# Fitting a nanobody to a charged helix and its neighbouring strand

How can a protein grip a surface where charges and oily side chains sit side by side? Covering the oily parts is favourable, but any charge covered with them loses water and needs a partner in return. That was the problem posed by this site on subunit F of an archaeal V-type ATP synthase, and the binder was a 116-residue nanobody. Every structure and every effect on binding described here was computed, and none was measured.

Target sequence: MNKMAVIGDSETVLPYKAFGFMTFSTTSAECDGIIRKLMSDEEYRIIFIMEEYAEALRDVLKELRASERTFPIVIEVPGIRGSKGNGQEKIKKIVERAVGMDIFSKED

Starting nanobody: EVKLVESGGGLVQPGGSLRLSCAASGSISRFFVMGWYRQTPGKQRDLVADIFSSGRIKYGDSVKGRFTISRDNTKNTVYLQMNSLKPEDTAVYYCYGLKPNKGEYWGQGTQVTVSS

A model of the two together, with the target as the first chain:
Amino acid sequence: MNKMAVIGDSETVLPYKAFGFMTFSTTSAECDGIIRKLMSDEEYRIIFIMEEYAEALRDVLKELRASERTFPIVIEVPGIRGSKGNGQEKIKKIVERAVGMDIFSKED
Amino acid sequence: EVKLVESGGGLVQPGGSLRLSCAASGSISRFFVMGWYRQTPGKQRDLVADIFSSGRIKYGDSVKGRFTISRDNTKNTVYLQMNSLKPEDTAVYYCYGLKPNKGEYWGQGTQVTVSS
């Protein structure tokens, strides 16, 4: 169990492929079903969600927090529409932080 | 464009068996997950079984131990073996697939009726 995924619109998720992420291009209306499939697979330790979709995912995140599951760790990431020009370096920093959080979760 | 076509539905007596097939028009190795859902009139579609590209399998609680999902990548086909069928298994069964970055795919459904 070491896979990482990102869920968002196509422009937001595409750059994450270069960092080994499984990318899921979707809409706010459909993202709930997709994240539930990812959580059901149980191979994903880290799931990034585009922050603009966070409200649509509120219920599934509540269910995850109420569960005894240590994984996946779900992290919100900014959508690309608000900022351009430094995507690769910003994404690298986001990924490095998430890996650090995964290490702390493994302590149990 | 990938299409999913179900077959194998029909009428069967309680306690009987059926095998559903879902043929894909393209490679099924590119699906993140393929599976089966079922729907009775007036209700939402319920998960019957999922098979993930990792090989992980998940079943709905009501079919555990009675149904088996499998896939054959060389035939681009996903199967659902249904044993010990009960009247409450009566439904339209839909093949389902999810391709990353392409979205969800649904078959047109095949009727399964379990009745004396």
């Amino acid at each position: 169990m070491n896979k990482m995924a990102v869920i968002g619109d196509s422009e937001t998720v595409l750059p994450y492929k270069a960092f080994g992420f499984m990318t899921f291009s979707t809409t706010s209306a459909e993202c709930d079903g997709i994240i539930r499939k990812l959580m059901s697979d149980e191979e994903y330790r880290i799931i990034f969600i585009m922050e603009e979709y966070a409200e649509a995912l509120r219920d599934v995140l509540k269910e995850l927090r109420a569960s005894e599951r240590t994984f996946p760790i779900v992290i919100e990431v900014p959508g690309i529409r608000g900022s351009k020009g430094n995507g690769q370096e910003k994404i690298k920093k986001i990924v490095e932080r998430a890996v650090g959080m995964d290490i702390f979760s493994k302590e149990d | 464009e990938v299409k999913l076509v179900e077959s194998g539905g029909g009428l069967v007596q309680p306690g009987g068996s059926l095998r559903l097939s879902c043929a894909a028009s393209g490679s099924i190795s590119r699906f993140f997950v393929m599976g089966w859902y079922r729907q009775t009139p007036g209700k939402q579609r319920d998960l019957v079984a999922d098979i993930f590209s990792s090989g992980r399998i998940k079943y709905g609680d009501s079919v555990k131990g009675r149904f088996t999902i499998s896939r054959d990548n060389t035939k681009n086909t996903v199967y659902l073996q249904m044993n010990s069928l009960k009247p409450e298994d009566t439904a339209v069964y839909y093949c389902y697939g999810l391709k990353p970055n392409k979205g969800e795919y649904w078959g047109q459904g095949t009727q399964v009726t379990v009745s004396s």

Residues are numbered sequentially along each chain, without an antibody numbering scheme. On the target, a helix presented E30, I34, K37, L38, S40 and D41, followed by E42, E43 and Y44. Beside it ran a strand from M22 to S25. The nanobody met the helix and the residues beyond it with CDR2, reached the strand with CDR3, and touched both with CDR1. Each mutant was built on the best design up to that point, the working design.

## 1. F32L+F52Y+R56K

Consider F32L+F52Y+R56K. Relative to the starting design, predicted affinity was sharply lowered. Binder F32 had rested against target F24, K37, L38, D41 and Y44, binder F52 had covered target S40 and D41, and binder R56 had paired with target E42 and E43. The mutant had no reliable docked structure, so no single change could be blamed, and the starting design stayed.

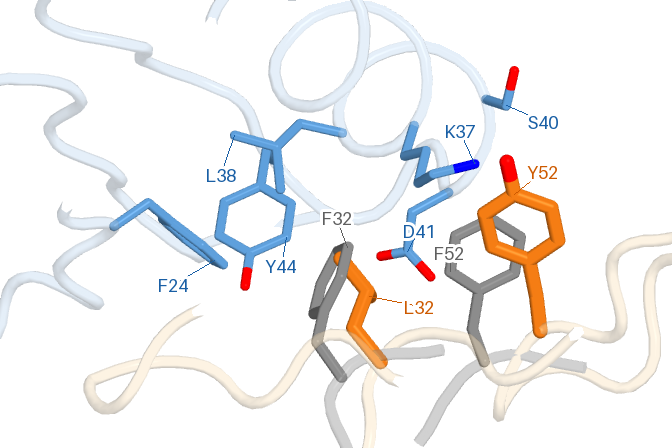
F32L and F52Y near target F24, K37, L38, S40, D41 and Y44, with old side chains gray, new ones orange and target residues blue. Dashes in these pictures mark polar contacts in a single prediction; the text counts only contacts that most of the models share.

## 2. S54R

Due to S54R, the modelled interaction was severely undermined. In CDR2, the small S54 had hydrogen-bonded to target D41 and touched target E43. An arginine might seem a natural partner for those acids, yet no convincing complex emerged. Perhaps it was too bulky for this spot, and the serine stayed.

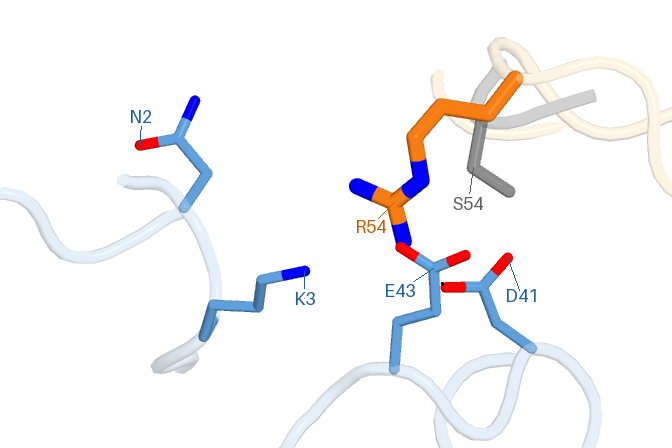
S54R beside target N2, K3, D41 and E43.

## 3. F32Y+R56K

If F32Y+R56K went ahead, the prediction ran, the working design would be outperformed as a binder. Binder Y32 kept the ring against target F24, L38 and Y44, left K37, and gained a hydrogen bond to D41, while binder S54 lost its own bond to that acid. Binder K56 still reached the target's D41 backbone and E43, but no longer E42. The new hydroxyl plausibly suited the border between oily and acidic surface, although neither change was tested alone. Both were carried forward.

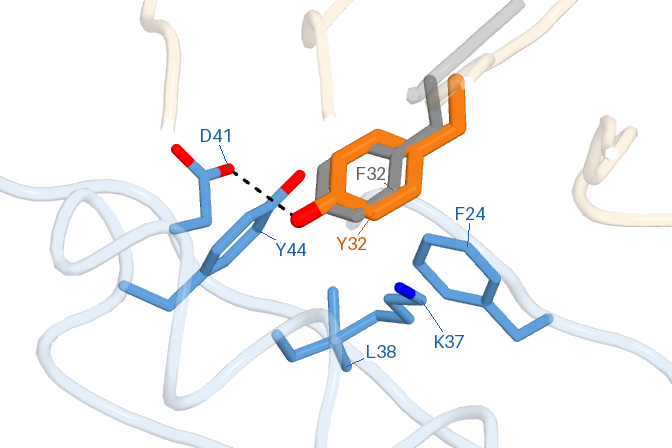
F32Y among target F24, K37, L38, D41 and Y44.

## 4. K99E

For the K99E mutant, predicted affinity rose relative to the working design. This CDR3 position made no lasting contact with the target as either lysine or glutamate, so the contacts did not explain the gain. Reversing the charge may have acted on the loop's shape or at longer range. E99 was kept.

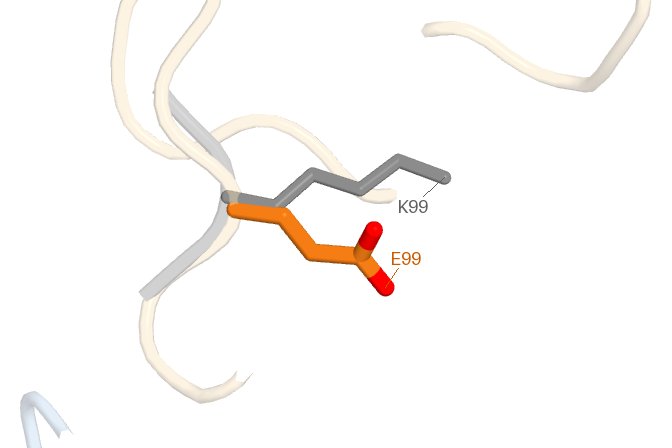
K99E, with no target residue close enough to be drawn.

## 5. Y32L+V33A+E104L

Consider Y32L+V33A+E104L. Predicted affinity was raised above that of the working design. In CDR1, L32 retained only target F24, and A33 scarcely grazed target K37, against which valine had packed. In CDR3, E104 had sat close to the like charge of target E30, whereas L104 nestled against E30 and I34.

CDR2 also adjusted: F52 picked up target K37, K56 moved its hydrogen bond from the target's D41 backbone to that of S40, and K58 traded a salt bridge with target E42 for a hydrogen bond to S40. Replacing repulsion with packing at 104 was an attractive explanation, but the changes came together. This mutant became the working design.

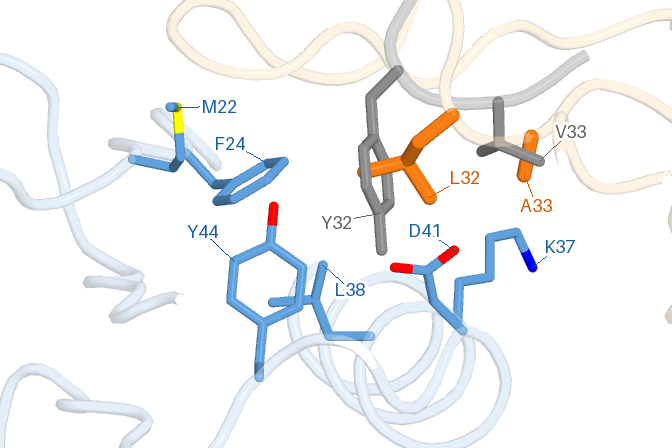
Y32L and V33A near target M22, F24, K37, L38, D41 and Y44.

## 6. F52I

Due to F52I, predicted binding was badly weakened. The binder's phenylalanine had lain across target K37, S40 and D41, and with isoleucine the complex could not be modelled with confidence. Both residues are hydrophobic, which suggested that the flat ring's shape mattered on this stretch of helix. F52 was retained.

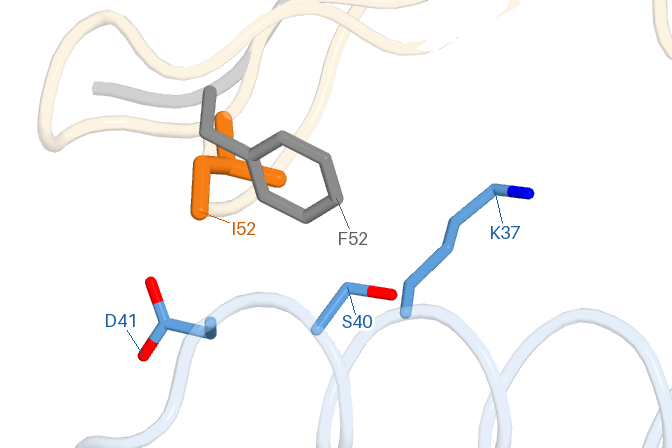
F52I, laid onto the earlier design's pose, against target K37, S40 and D41.

## 7. K56Y

With K56Y in place, the working design was expected to be roughly matched as a binder. Binder K56 had formed a salt bridge with target E42 and a hydrogen bond to the backbone of target S40. Tyrosine only brushed S40. Those polar contacts evidently added little, perhaps because water competed for them. With no clear gain, the lysine stayed.

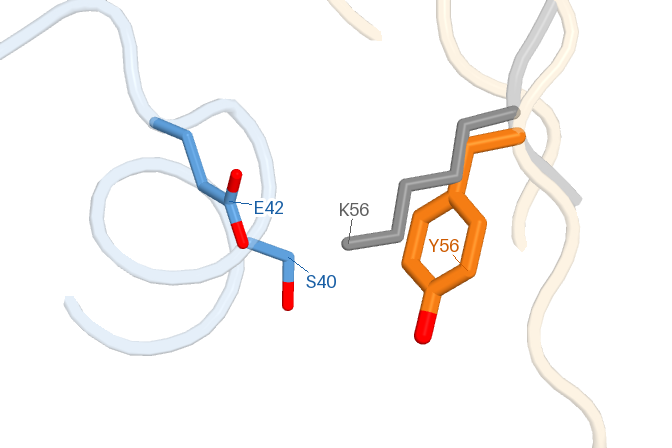
K56Y near target S40 and E42.

## 8. N101D+L104D

For the N101D+L104D mutant, predicted affinity fell steeply. Binder N101 had touched target K17 and M22 and hydrogen-bonded to the backbone of T23. D101 kept the backbone-to-backbone bond and gained a salt bridge with target K17, but binder D104 gave up the leucine's packing and set a negative charge beside target E30. Binder K102 also lost its backbone bond to target S25, and binder K56 and K58 their bonds to target S40. Either aspartate could have been responsible, and neither was kept.

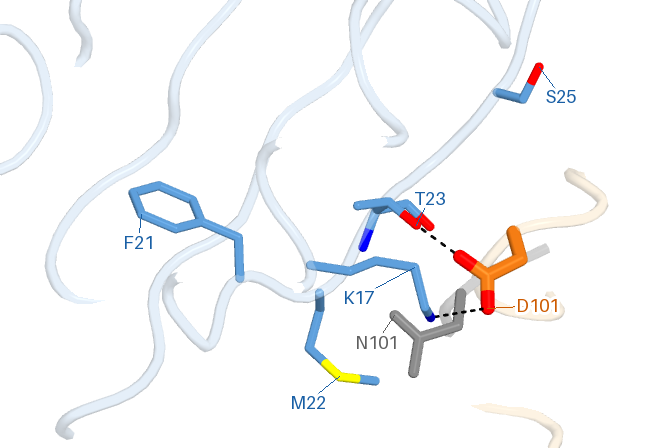
N101D beside target K17, F21, M22, T23 and S25.

## 9. N101D

Consider N101D alone. Relative to the working design, predicted affinity was greatly lowered, and no trustworthy binding arrangement remained. This change was thus damaging by itself, despite the salt bridge with target K17 seen in the previous mutant. Asparagine's amide can donate hydrogen bonds to a backbone such as that of target T23, whereas aspartate cannot and costs more to strip of water. That may have been the difference, and N101 stayed.

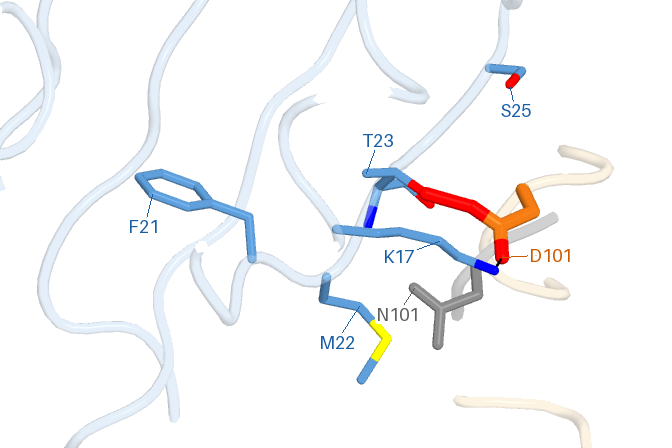
The lone N101D change near target K17, F21, M22, T23 and S25.

## 10. A33S+F52W+Y96F

Due to A33S+F52W+Y96F, the computed interaction was heavily undermined. All three binder positions bordered target K37, with A33 only just reaching it and F52 and Y96 pressing against it. The mutant added a hydroxyl at 33, enlarged the ring at 52 and removed a hydroxyl at 96. Without a dependable model these effects could not be separated, and all were discarded.

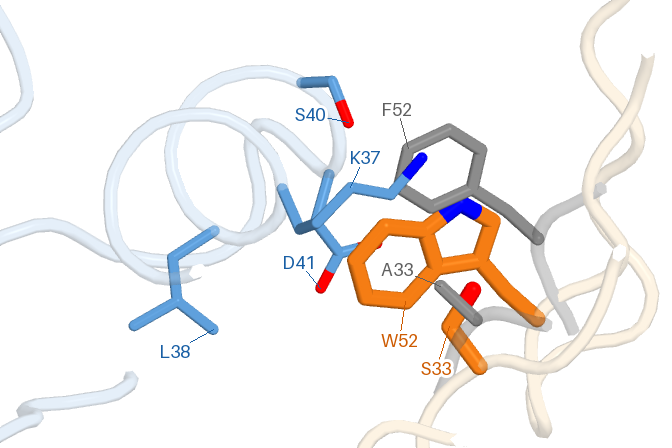
F52W and A33S around target K37, L38, S40 and D41.

## 11. D50N

Had D50N gone ahead, the working design would have been by far the better predicted binder. Binder D50, in CDR2, had formed a salt bridge with target K37. Asparagine preserved the size but removed the charge, and no credible complex was found. The likely reason was that a lysine hemmed in by binder side chains needed a countercharge. D50 stayed.

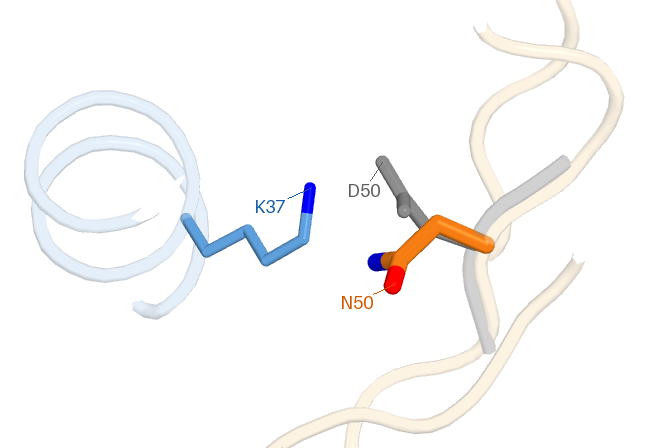
D50N, laid onto the earlier design's pose, facing target K37.

## 12. Y96W+N101S

For the Y96W+N101S mutant, predicted affinity dropped far below that of the working design. Binder Y96 had flanked target K37, and binder N101 had fitted along the target strand. Tryptophan might have crowded the lysine, or serine might have been too short to replace the amide. The docking was too uncertain to tell, and both changes were dropped.

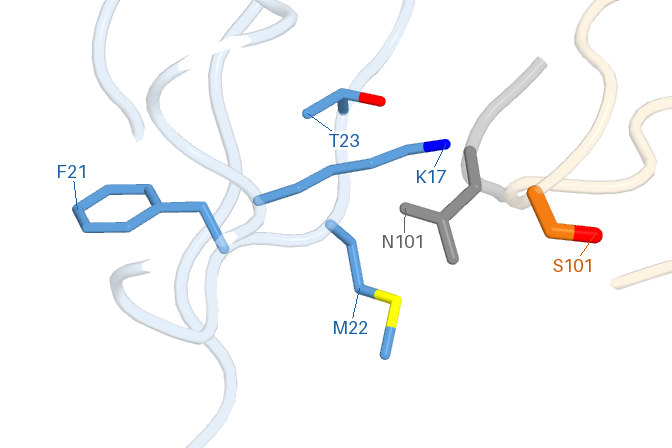
N101S, laid onto the earlier design's pose, near target K17, F21, M22 and T23.

## 13. F52D

Consider F52D. Here predicted affinity was much reduced, with no well-defined complex. An acid at this binder position could in principle pair with target K37, but it also removed the ring covering target S40 and D41 and would face D41's own negative charge. As with isoleucine, losing the ring's fit seemed costly, so F52 remained.

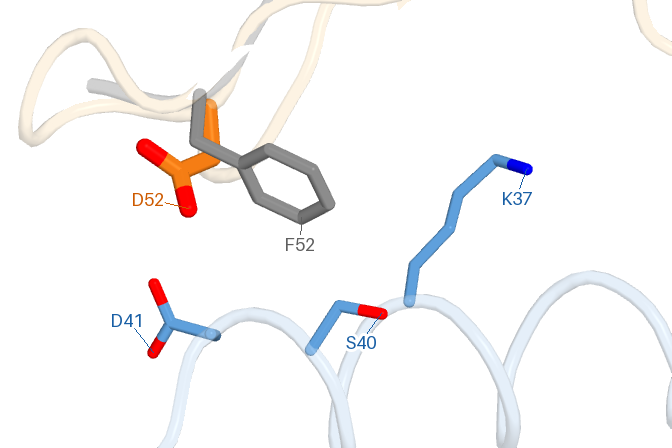
F52D, laid onto the earlier design's pose, next to target K37, S40 and D41.

## 14. F52D+Y96S+L104W

Due to F52D+Y96S+L104W, the predicted interaction was greatly weakened. The binder lost both the F52 and Y96 rings around target K37, and a bulky tryptophan replaced the leucine against target E30 and I34. No reliable structure resulted. Since F52D had been very harmful alone, this rejected mutant said little about its other changes.

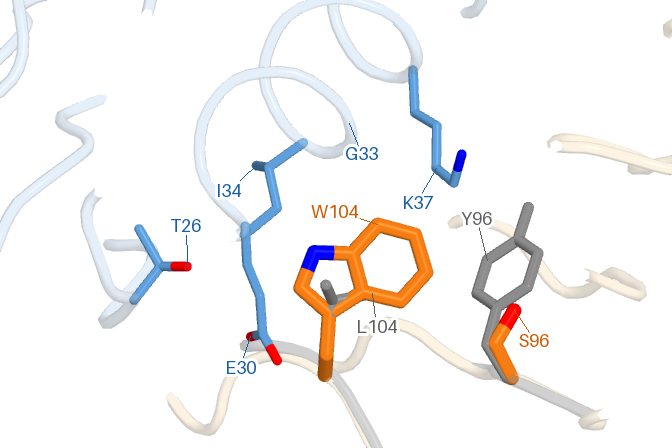
L104W and Y96S, laid onto the earlier design's pose, near target T26, E30, G33, I34 and K37.

## 15. L32M+Y96Q

If L32M+Y96Q went ahead, the working design was predicted to be about equalled. Binder M32 reached beyond target F24 to L38 and D41, while binder Q96 replaced ring packing on target K37 with a hydrogen bond. Both positions seemed to allow alternatives, although a gain at one could have masked a loss at the other. The working design was unchanged.

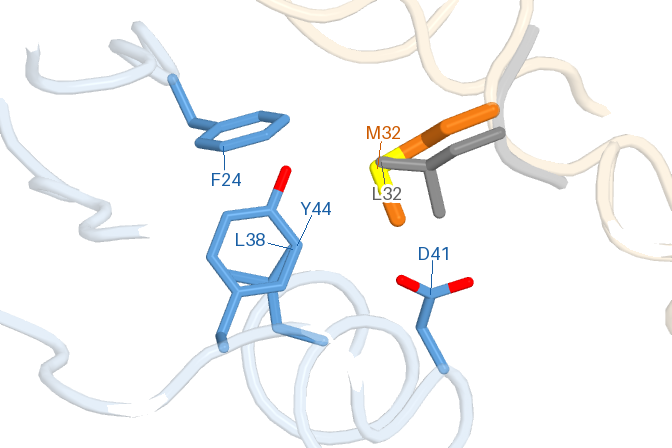
L32M with target F24, L38, D41 and Y44.

## 16. D50V+Y96W

For the D50V+Y96W mutant, predicted affinity fell a long way, and the binder's placement became uncertain. Valine removed the binder's countercharge to target K37, and tryptophan added bulk beside that same lysine. Given the result with D50N, losing the charge could have sufficed, leaving the tryptophan's role unknown. Neither change was adopted.

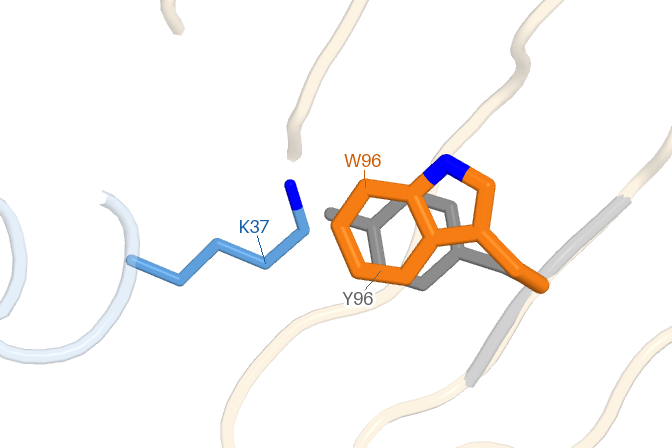
Y96W, laid onto the earlier design's pose, beside target K37.

## The best design and what this target wants

The best design was mutant 5, which differed from the start by F32L+V33A+R56K+K99E+E104L. Its interface was modelled with confidence, and it was predicted to bind far better than the starting nanobody.

Final nanobody: EVKLVESGGGLVQPGGSLRLSCAASGSISRFLAMGWYRQTPGKQRDLVADIFSSGKIKYGDSVKGRFTISRDNTKNTVYLQMNSLKPEDTAVYYCYGLEPNKGLYWGQGTQVTVSS

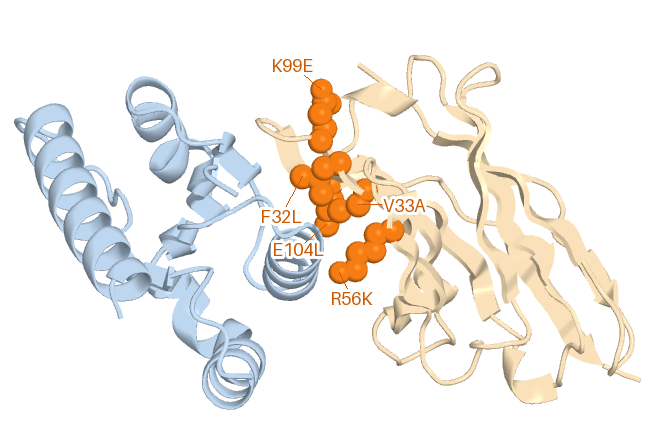
The whole final complex, with the target pale blue, the binder pale orange and side chains that differ from the start as orange spheres.

Above all, the predictions favoured enclosing target K37, with a negative charge at binder 50, a hydrogen bond from binder Y37, and packing from binder F52, Y96 and L98. Phenylalanine was the preferred side chain at 52. Isoleucine and aspartate each fared badly there, and tyrosine and tryptophan appeared only in much poorer combinations.

They also favoured nonpolar cover for target F24 and I34, supplied by binder L32, L98, P100 and L104. Along the target strand, the best design used backbone hydrogen bonds from binder 101 and 102, with a neutral amide at 101. Binder 56 accepted tyrosine, 32 and 96 accepted methionine and glutamine together, and glutamate at 99 helped for reasons the contacts left unexplained.

The predictions argued against removing the charge at binder 50, replacing the ring at 52, or putting arginine at 54 or aspartate at 101. Less certainly, since it was never tested alone, they argued against an acid at binder 104, where it faced target E30.